A nanobody against a Pseudomonas DUF1654 domain-containing protein

The surface that this nanobody covers on its target, a DUF1654 domain-containing protein from Pseudomonas, combines a helical face, the loop that follows it and a neighbouring patch of strand. The helical face mixes charged and nonpolar side chains, while the strand patch is largely hydrophobic. The structures and outcomes described here are all computational predictions, and none has been checked by experiment.

The target sequence is: MNHTASIPALPTAYDLLNTRIQRIIHAPAAQQACQACISRLPGEDEGDWAHLLESFDRSNQWLLDPQRDGSIVLRWSSAA

The starting nanobody, a VHH of 119 residues, is: QVQLQESGGGLVQSGGSLRLSCAASRNSYKILTMGWYRQAPGNQRELVASINRAGDTKYVDSVKGRFTISRDIAENTVYLQMNSLNPEDTAVYYCKGLLLSGAGLSYYWGKGTQVTVSS

Predicted complex (target, then binder):
């Protein structure tokens, strides 16, 4: 019961997913095109994926453009 | 199988009002951003208004101040209140929804509802 030291939290599966998507968004080609193609990889939790998509939709910065093959093109604009 | 169902279209006098509704056929889906589009004969389909789950809205300039998009998240329904209608608003109005089911994300279109504004 007694634990007083703060321990750095391990990344959750959601954190790892978000990190992977952030790396795709920030790749030089994606930043130049203001878009990136994203998809859920095998092994990534469906609930986590759904939560990520909801977070993009809730923010007014992103457009989610689902494709026929099941991938999603994420689009944004250069902010001033 | 998901279907978007529009209702509320019809014939109205210039200056009149109509309220369009769009509901998903199944309530197990989550509708993320939804938009209303319209297409007049000979024209391209254009965005009229959109709303996301946070309540953020967008409108094309020609309808600002006259149309209001809103939603009822519990009922999986979105609405377009159209006031001060004029003949240039005459079009088929389509509902488009970004629907999330499990991990799947897809756009769905309704079949459209005719709005006719007489002078």
């Amino acid at each position: 019961m007694n634990h007083t030291a703060s321990i750095p939290a391990l990344p959750t599966a959601y954190d790892l997913l978000n990190t992977r998507i952030q790396r795709i968004i920030h790749a030089p080609a994606a930043q130049q095109a203001c878009q990136a193609c994203i998809s859920r990889l095998p092994g990534e939790d469906e609930g986590d994926w759904a939560h990520l998509l909801e977070s993009f939709d809730r923010s007014n910065q992103w457009l989610l453009d689902p494709q026929r093959d099941g991938s999603i093109v994420l689009r944004w604009s250069s902010a001033a | 199988q998901v279907q978007l169902q529009e209702s509320g279209g019809g014939l109205v006098q210039s200056g009149g009002s109509l309220r369009l509704s769009c509901a998903a056929s199944r309530n197990s889906y989550k509708i993320l951003t939804m938009g209303w589009y319209r297409q007049a004969p000979g024209n391209q389909r254009e965005l009229v208004a959109s709303i996301n789950r946070a309540g953020d809205t967008k409108y094309v300039d020609s309808v600002k101040g006259r149309f209001t998009i809103s939603r009822d998240i519990a009922e999986n329904t979105v609405y377009l209140q159209m006031n001060s209608l004029n003949p240039e608003d005459t079009a088929v109005y389509y509902c488009k929804g970004l629907l999330l089911s499990g991990a799947g994300l897809s756009y769905y279109w309704g079949k459209g509802t005719q709005v006719t504004v007489s002078s």

Residues are numbered sequentially along each chain, not by an antibody scheme. In the starting model, the binder's CDR1 meets target E54 and D57, and CDR2 lies against D57 and R58. CDR3 reaches from target R40 and E46, past A50, L53 and E54, to the strand residues L64, P66 and I72. Each mutant is made from the running best, initially this starting design, and compared with it.

The first mutation is L105->M in CDR3, where the binder's leucine packs against target L53, L64, P66 and I72. The modelled interface deteriorates sharply, and the leucine stays. The mutant cannot be placed on the target with confidence, so its contacts are unknown. Methionine is also hydrophobic, but it is longer, unbranched and more flexible, which suggests that this patch depends on the shape of leucine.

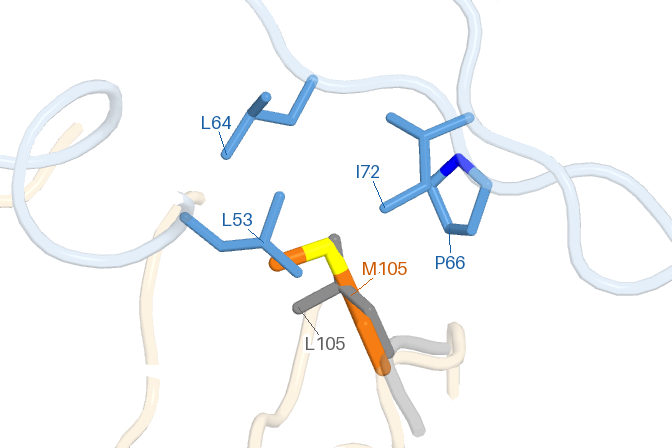
L105->M beside target L53, L64, P66 and I72, with the old side chain in gray, the new one in orange and target residues in blue. Each close-up shows one of several predicted models, with close polar atoms joined by dashes; the description keeps to bonds found in a majority of the models.

D56->N changes a CDR2 aspartate that only grazes target R58 and N60. This mutant comes out ahead in the prediction and becomes the running best. The asparagine hydrogen-bonds to the backbone of R58 and packs against N60. Its amide can donate a hydrogen bond, as a charged aspartate side chain cannot, and is probably easier to bury against this part of the target.

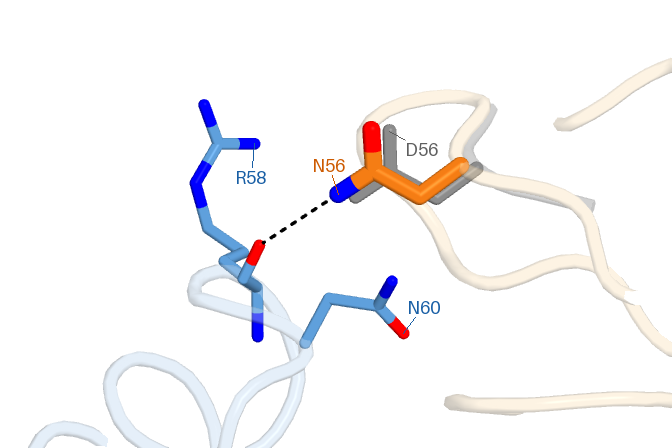
D56->N with target R58 and N60.

Y107->A truncates a CDR3 tyrosine that hydrogen-bonds to the backbone of target L64 and rests on D65 and P66. Predicted affinity is higher, and the mutation is carried forward. The alanine retains only the packing on P66, so the contacts do not account for the gain. One possibility is that the bulky ring constrained the loop at a cost its hydrogen bond did not repay.

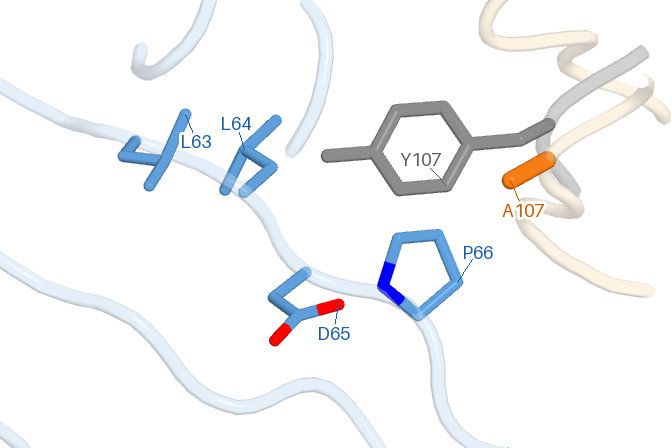
Y107->A with target L63, L64, D65 and P66.

L100->V shortens a CDR3 leucine that lies across target A50, L53 and E54. The modelled interaction gets weaker, and the mutant is set aside. Valine packs only on A50. With one carbon fewer and its branch close to the backbone, it seems unable to span the same stretch of helix.

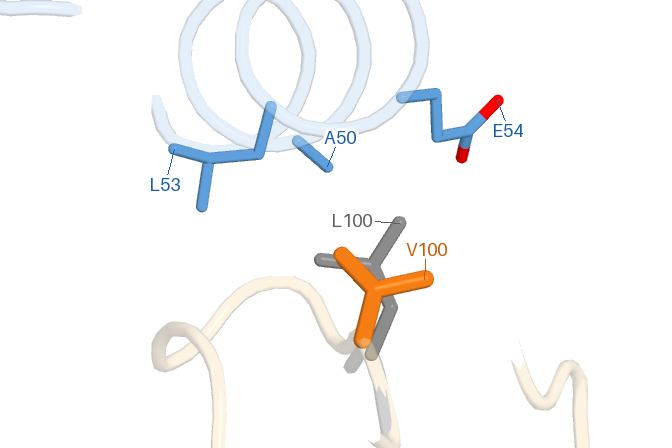
L100->V with target A50, L53 and E54.

G102->F puts an aromatic ring on a CDR3 glycine that lightly brushes target E46. The prediction is essentially unchanged, and the running best keeps its glycine. Phenylalanine makes the same marginal contact, apparently finding no hydrophobic surface to cover.

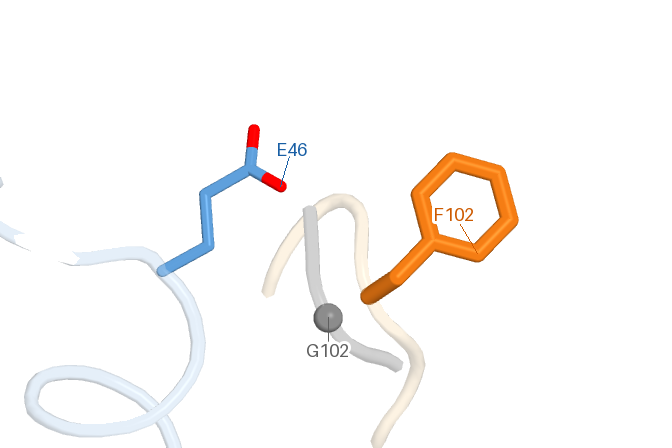
G102->F with target E46.

L99->V alters a CDR3 residue with no stable contact to the target. The mutation is expected to help and joins the running best. Valine makes no stable contact either, but binder A103 gains a backbone hydrogen bond to target W49. The benefit is therefore likely to be indirect, with the β-branched residue perhaps adjusting how the loop sits.

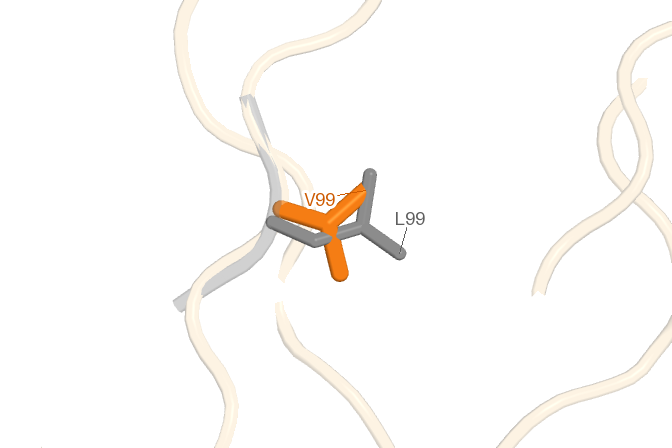
L99->V, with no target residue close enough to be drawn.

A54->G removes a CDR2 methyl group that just reaches target R58. Predicted affinity stays about level, and the mutation is not kept. Glycine loses that contact, while binder L32 picks up packing on target E54. The methyl group appears to contribute little.

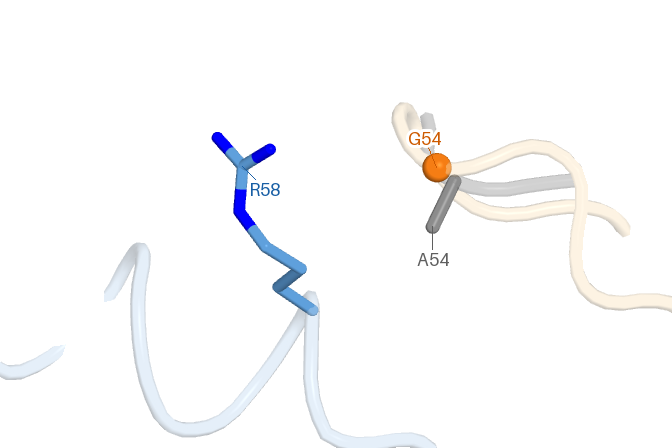
A54->G with target R58.

I31->V trims a CDR1 residue that has no lasting contact with the target. The mutant comes out roughly even in the prediction, so isoleucine remains. Valine also stays off the target. Elsewhere, binder L98 and A107 gain packing on target L64 and P66, respectively, while binder A103 loses its hydrogen bond to W49. These shifts may offset one another, or each may matter little.

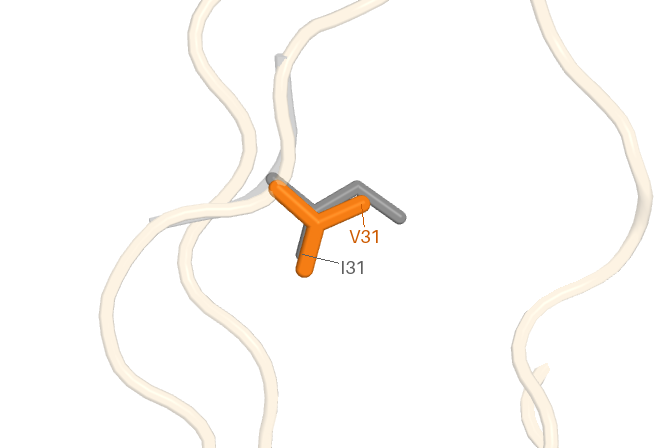
I31->V, with no target residue near enough to be shown.

The next mutant combines S101->R and G104->V, at CDR3 positions that make no consistent contact with the target. The modelled interface improves, and both mutations pass into the running best. Neither new side chain engages the target steadily, so the contacts offer no explanation. Valine might stiffen the loop, and arginine might complement the acidic helix from a distance, but the gain cannot be assigned to either alone.

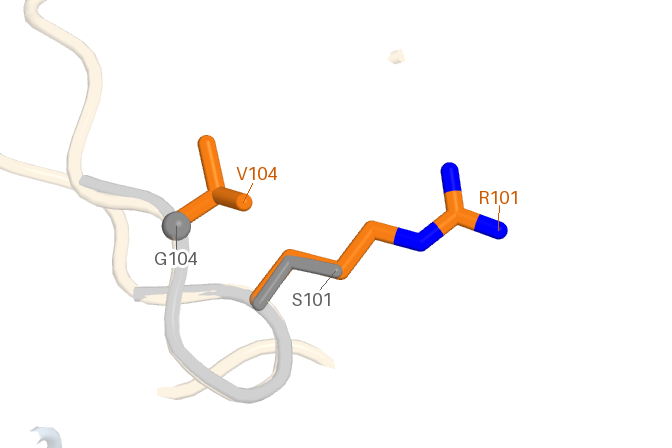
S101->R and G104->V, with no target residue close enough to be drawn.

A103->R replaces a CDR3 alanine that packs on target E46 and hydrogen-bonds through its backbone to W49. This change is expected to hurt and is dropped. The arginine packs on target R40 and E46 and forms a salt bridge with E46, but its positive charge lies close to that of R40, and the bond to W49 is gone. Repulsion and the lost hydrogen bond plausibly outweigh the new ion pair.

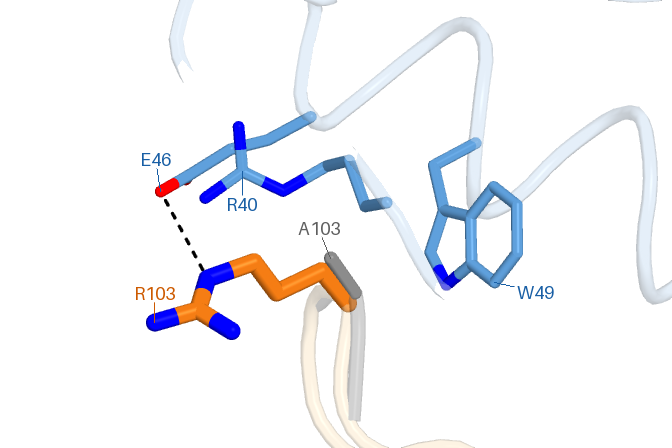
A103->R with target R40, E46 and W49.

L100->V is then made in the altered CDR3, where the binder's leucine packs on target A50 and E54. Predicted affinity is lower, as it was before, and leucine is retained. Valine only skims these residues, and new packing of binder A103 on target R40 does not compensate. The same result in two versions of the loop supports the inference that this position needs reach.

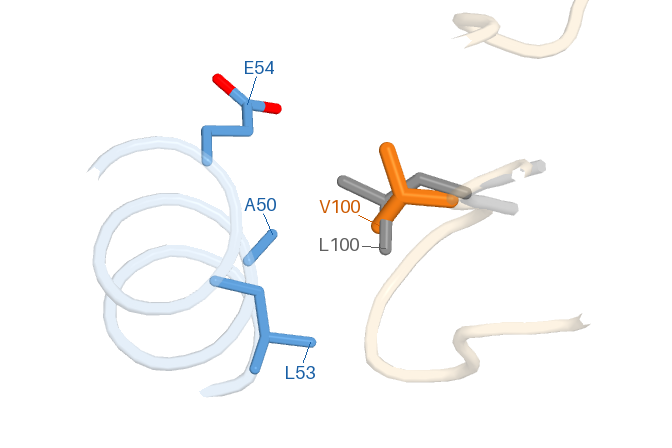
L100->V in the altered CDR3, with target A50, L53 and E54.

L32->V shortens a CDR1 leucine that rests on target E54 and D57. The mutant comes out far behind in the prediction and is discarded. Valine packs on D57 alone, and the effect spreads: binder T33 loses its backbone hydrogen bond to D57, and binder N52 loses its bond to the backbone of target R58. The leucine probably seats CDR1 and CDR2 so that these polar contacts can form.

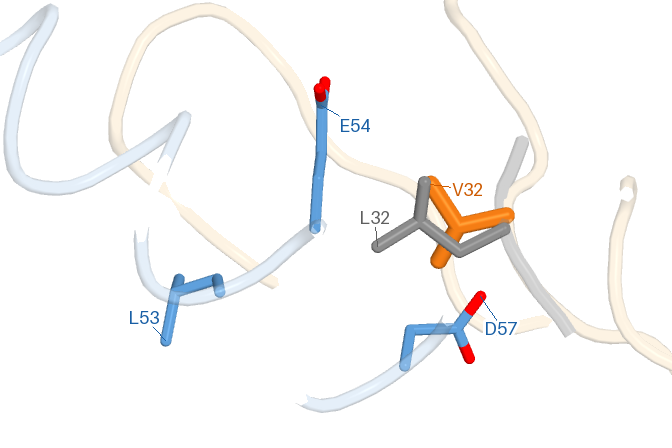
L32->V with target L53, E54 and D57.

S106->K places a long, charged side chain where a CDR3 serine makes glancing contact with target P66. The modelled interaction is about as strong as before, and serine stays. Lysine touches P66 just as lightly, consistent with a position at the rim of the interface.

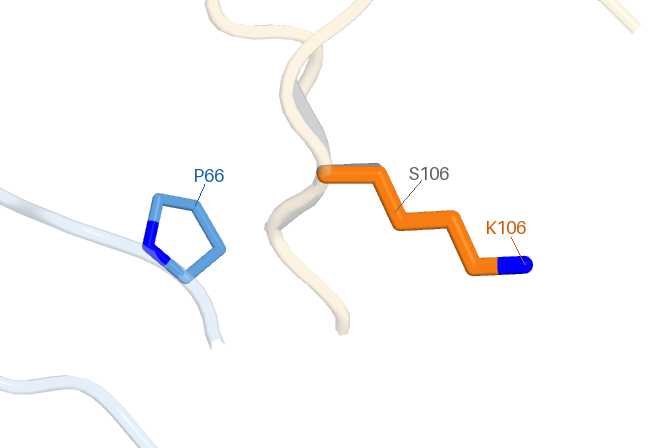
S106->K with target P66.

N56->H revisits the CDR2 asparagine that hydrogen-bonds to the backbone of target R58 and packs on N60. Predicted affinity scarcely moves, and the running best keeps asparagine. Histidine reproduces both interactions. Together with the earlier aspartate, this suggests that the position favors a hydrogen-bond donor without negative charge and allows some latitude in shape.

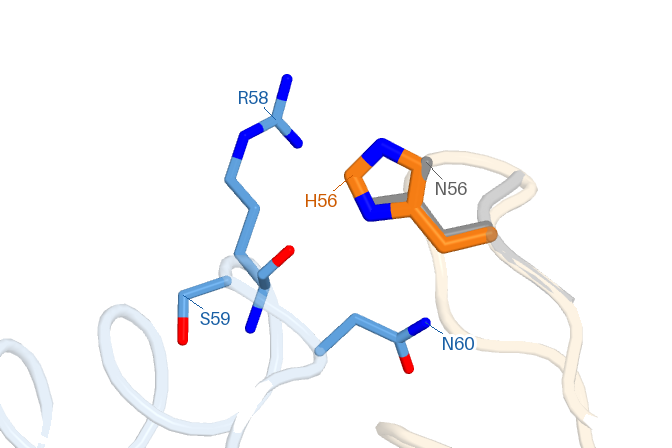
N56->H with target R58, S59 and N60.

K30->R exchanges a CDR1 lysine that packs against target E54 and forms a salt bridge with it. The mutation is expected to make little difference and is not adopted. Arginine preserves both the packing and the salt bridge, so either long, positive side chain appears to serve.

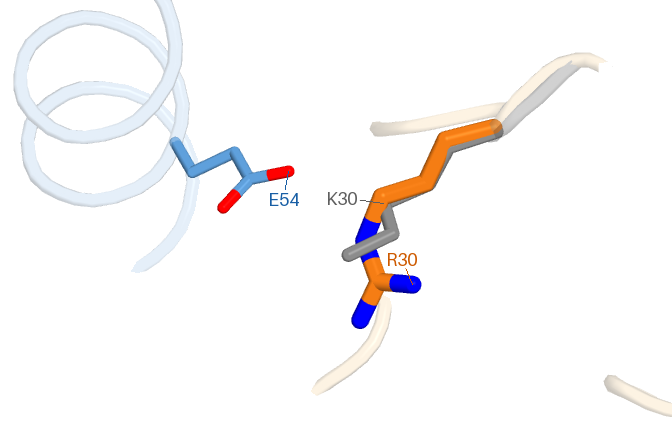
K30->R with target E54.

L100->G removes the CDR3 side chain that covers target A50 and E54. The modelled interaction gets much weaker, and the running best stands. Glycine has no stable contact with the target, although binder L105 gains packing on target L53. The decline from leucine through valine to glycine fits a progressive loss of packing on the helix, and glycine may also loosen the loop.

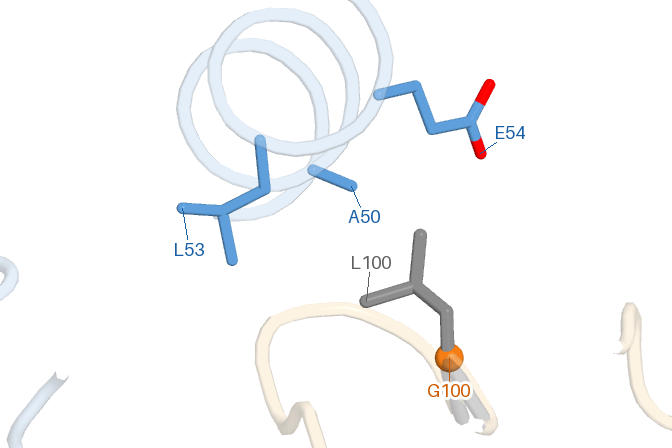
L100->G with target A50, L53 and E54.

T33->R changes a CDR1 threonine that hydrogen-bonds to target D57 through both backbone and side chain. The modelled interface neither improves nor deteriorates appreciably, so threonine is kept. Arginine forms a salt bridge with D57 and hydrogen-bonds to its backbone and to target N60, while binder L105 gains packing on L53. The cost of ordering and desolvating a long, charged side chain may cancel the value of these contacts.

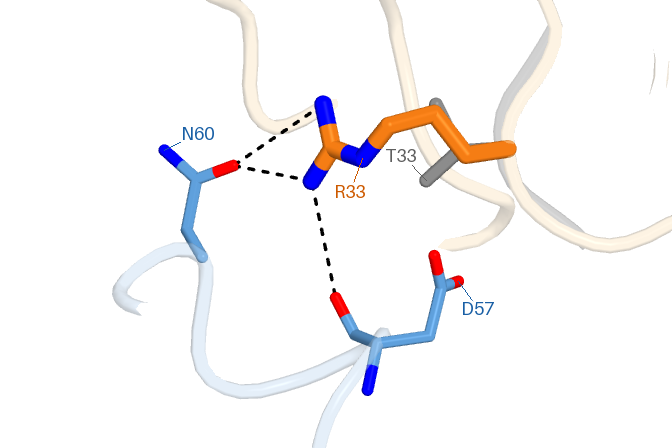
T33->R with target D57 and N60.

The best design overall carries D56->N, L99->V, S101->R, G104->V and Y107->A. Its predicted affinity is much higher than that of the starting nanobody, and its interface is modelled with confidence.

Its sequence is: QVQLQESGGGLVQSGGSLRLSCAASRNSYKILTMGWYRQAPGNQRELVASINRAGNTKYVDSVKGRFTISRDIAENTVYLQMNSLNPEDTAVYYCKGLVLRGAVLSAYWGKGTQVTVSS

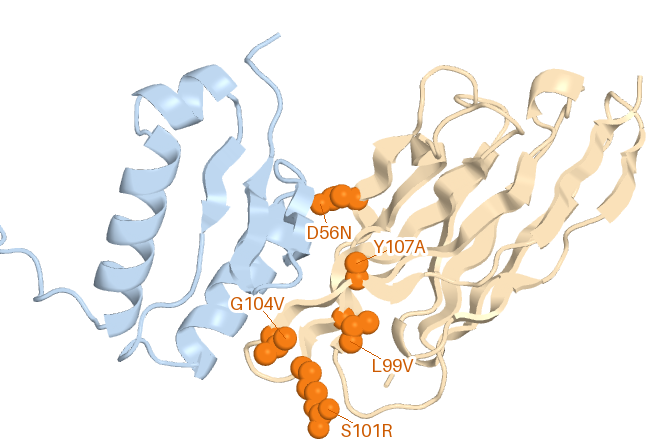
The final complex, with the target in pale blue, the binder in pale orange and the side chains that differ from the start as orange spheres.

Against this target, the predictions favor leucine at three binder positions: L32 on target E54 and D57, L100 on A50 and E54, and L105 on L64, P66 and I72, with binder L98 also resting on P66. Polar contacts surround this packing. Binder position 30 pairs lysine or arginine with target E54, position 33 engages D57 with threonine or arginine, and position 56 suits a donor such as asparagine or histidine for the backbone of target R58. Binder N52 and K58, which were not varied, add hydrogen bonds to the target backbone at D57 and R58, and at N60, respectively.

In CDR3, the models prefer alanine at binder positions 103 and 107, valine at 99, and R101 together with V104, although these last three residues lie off the target. They argue against shortening L32 or L100, replacing L105 with methionine, leaving aspartate at 56, or placing arginine at 103 beside the target's R40. Larger side chains at the peripheral binder positions 102 and 106 bring no predicted benefit.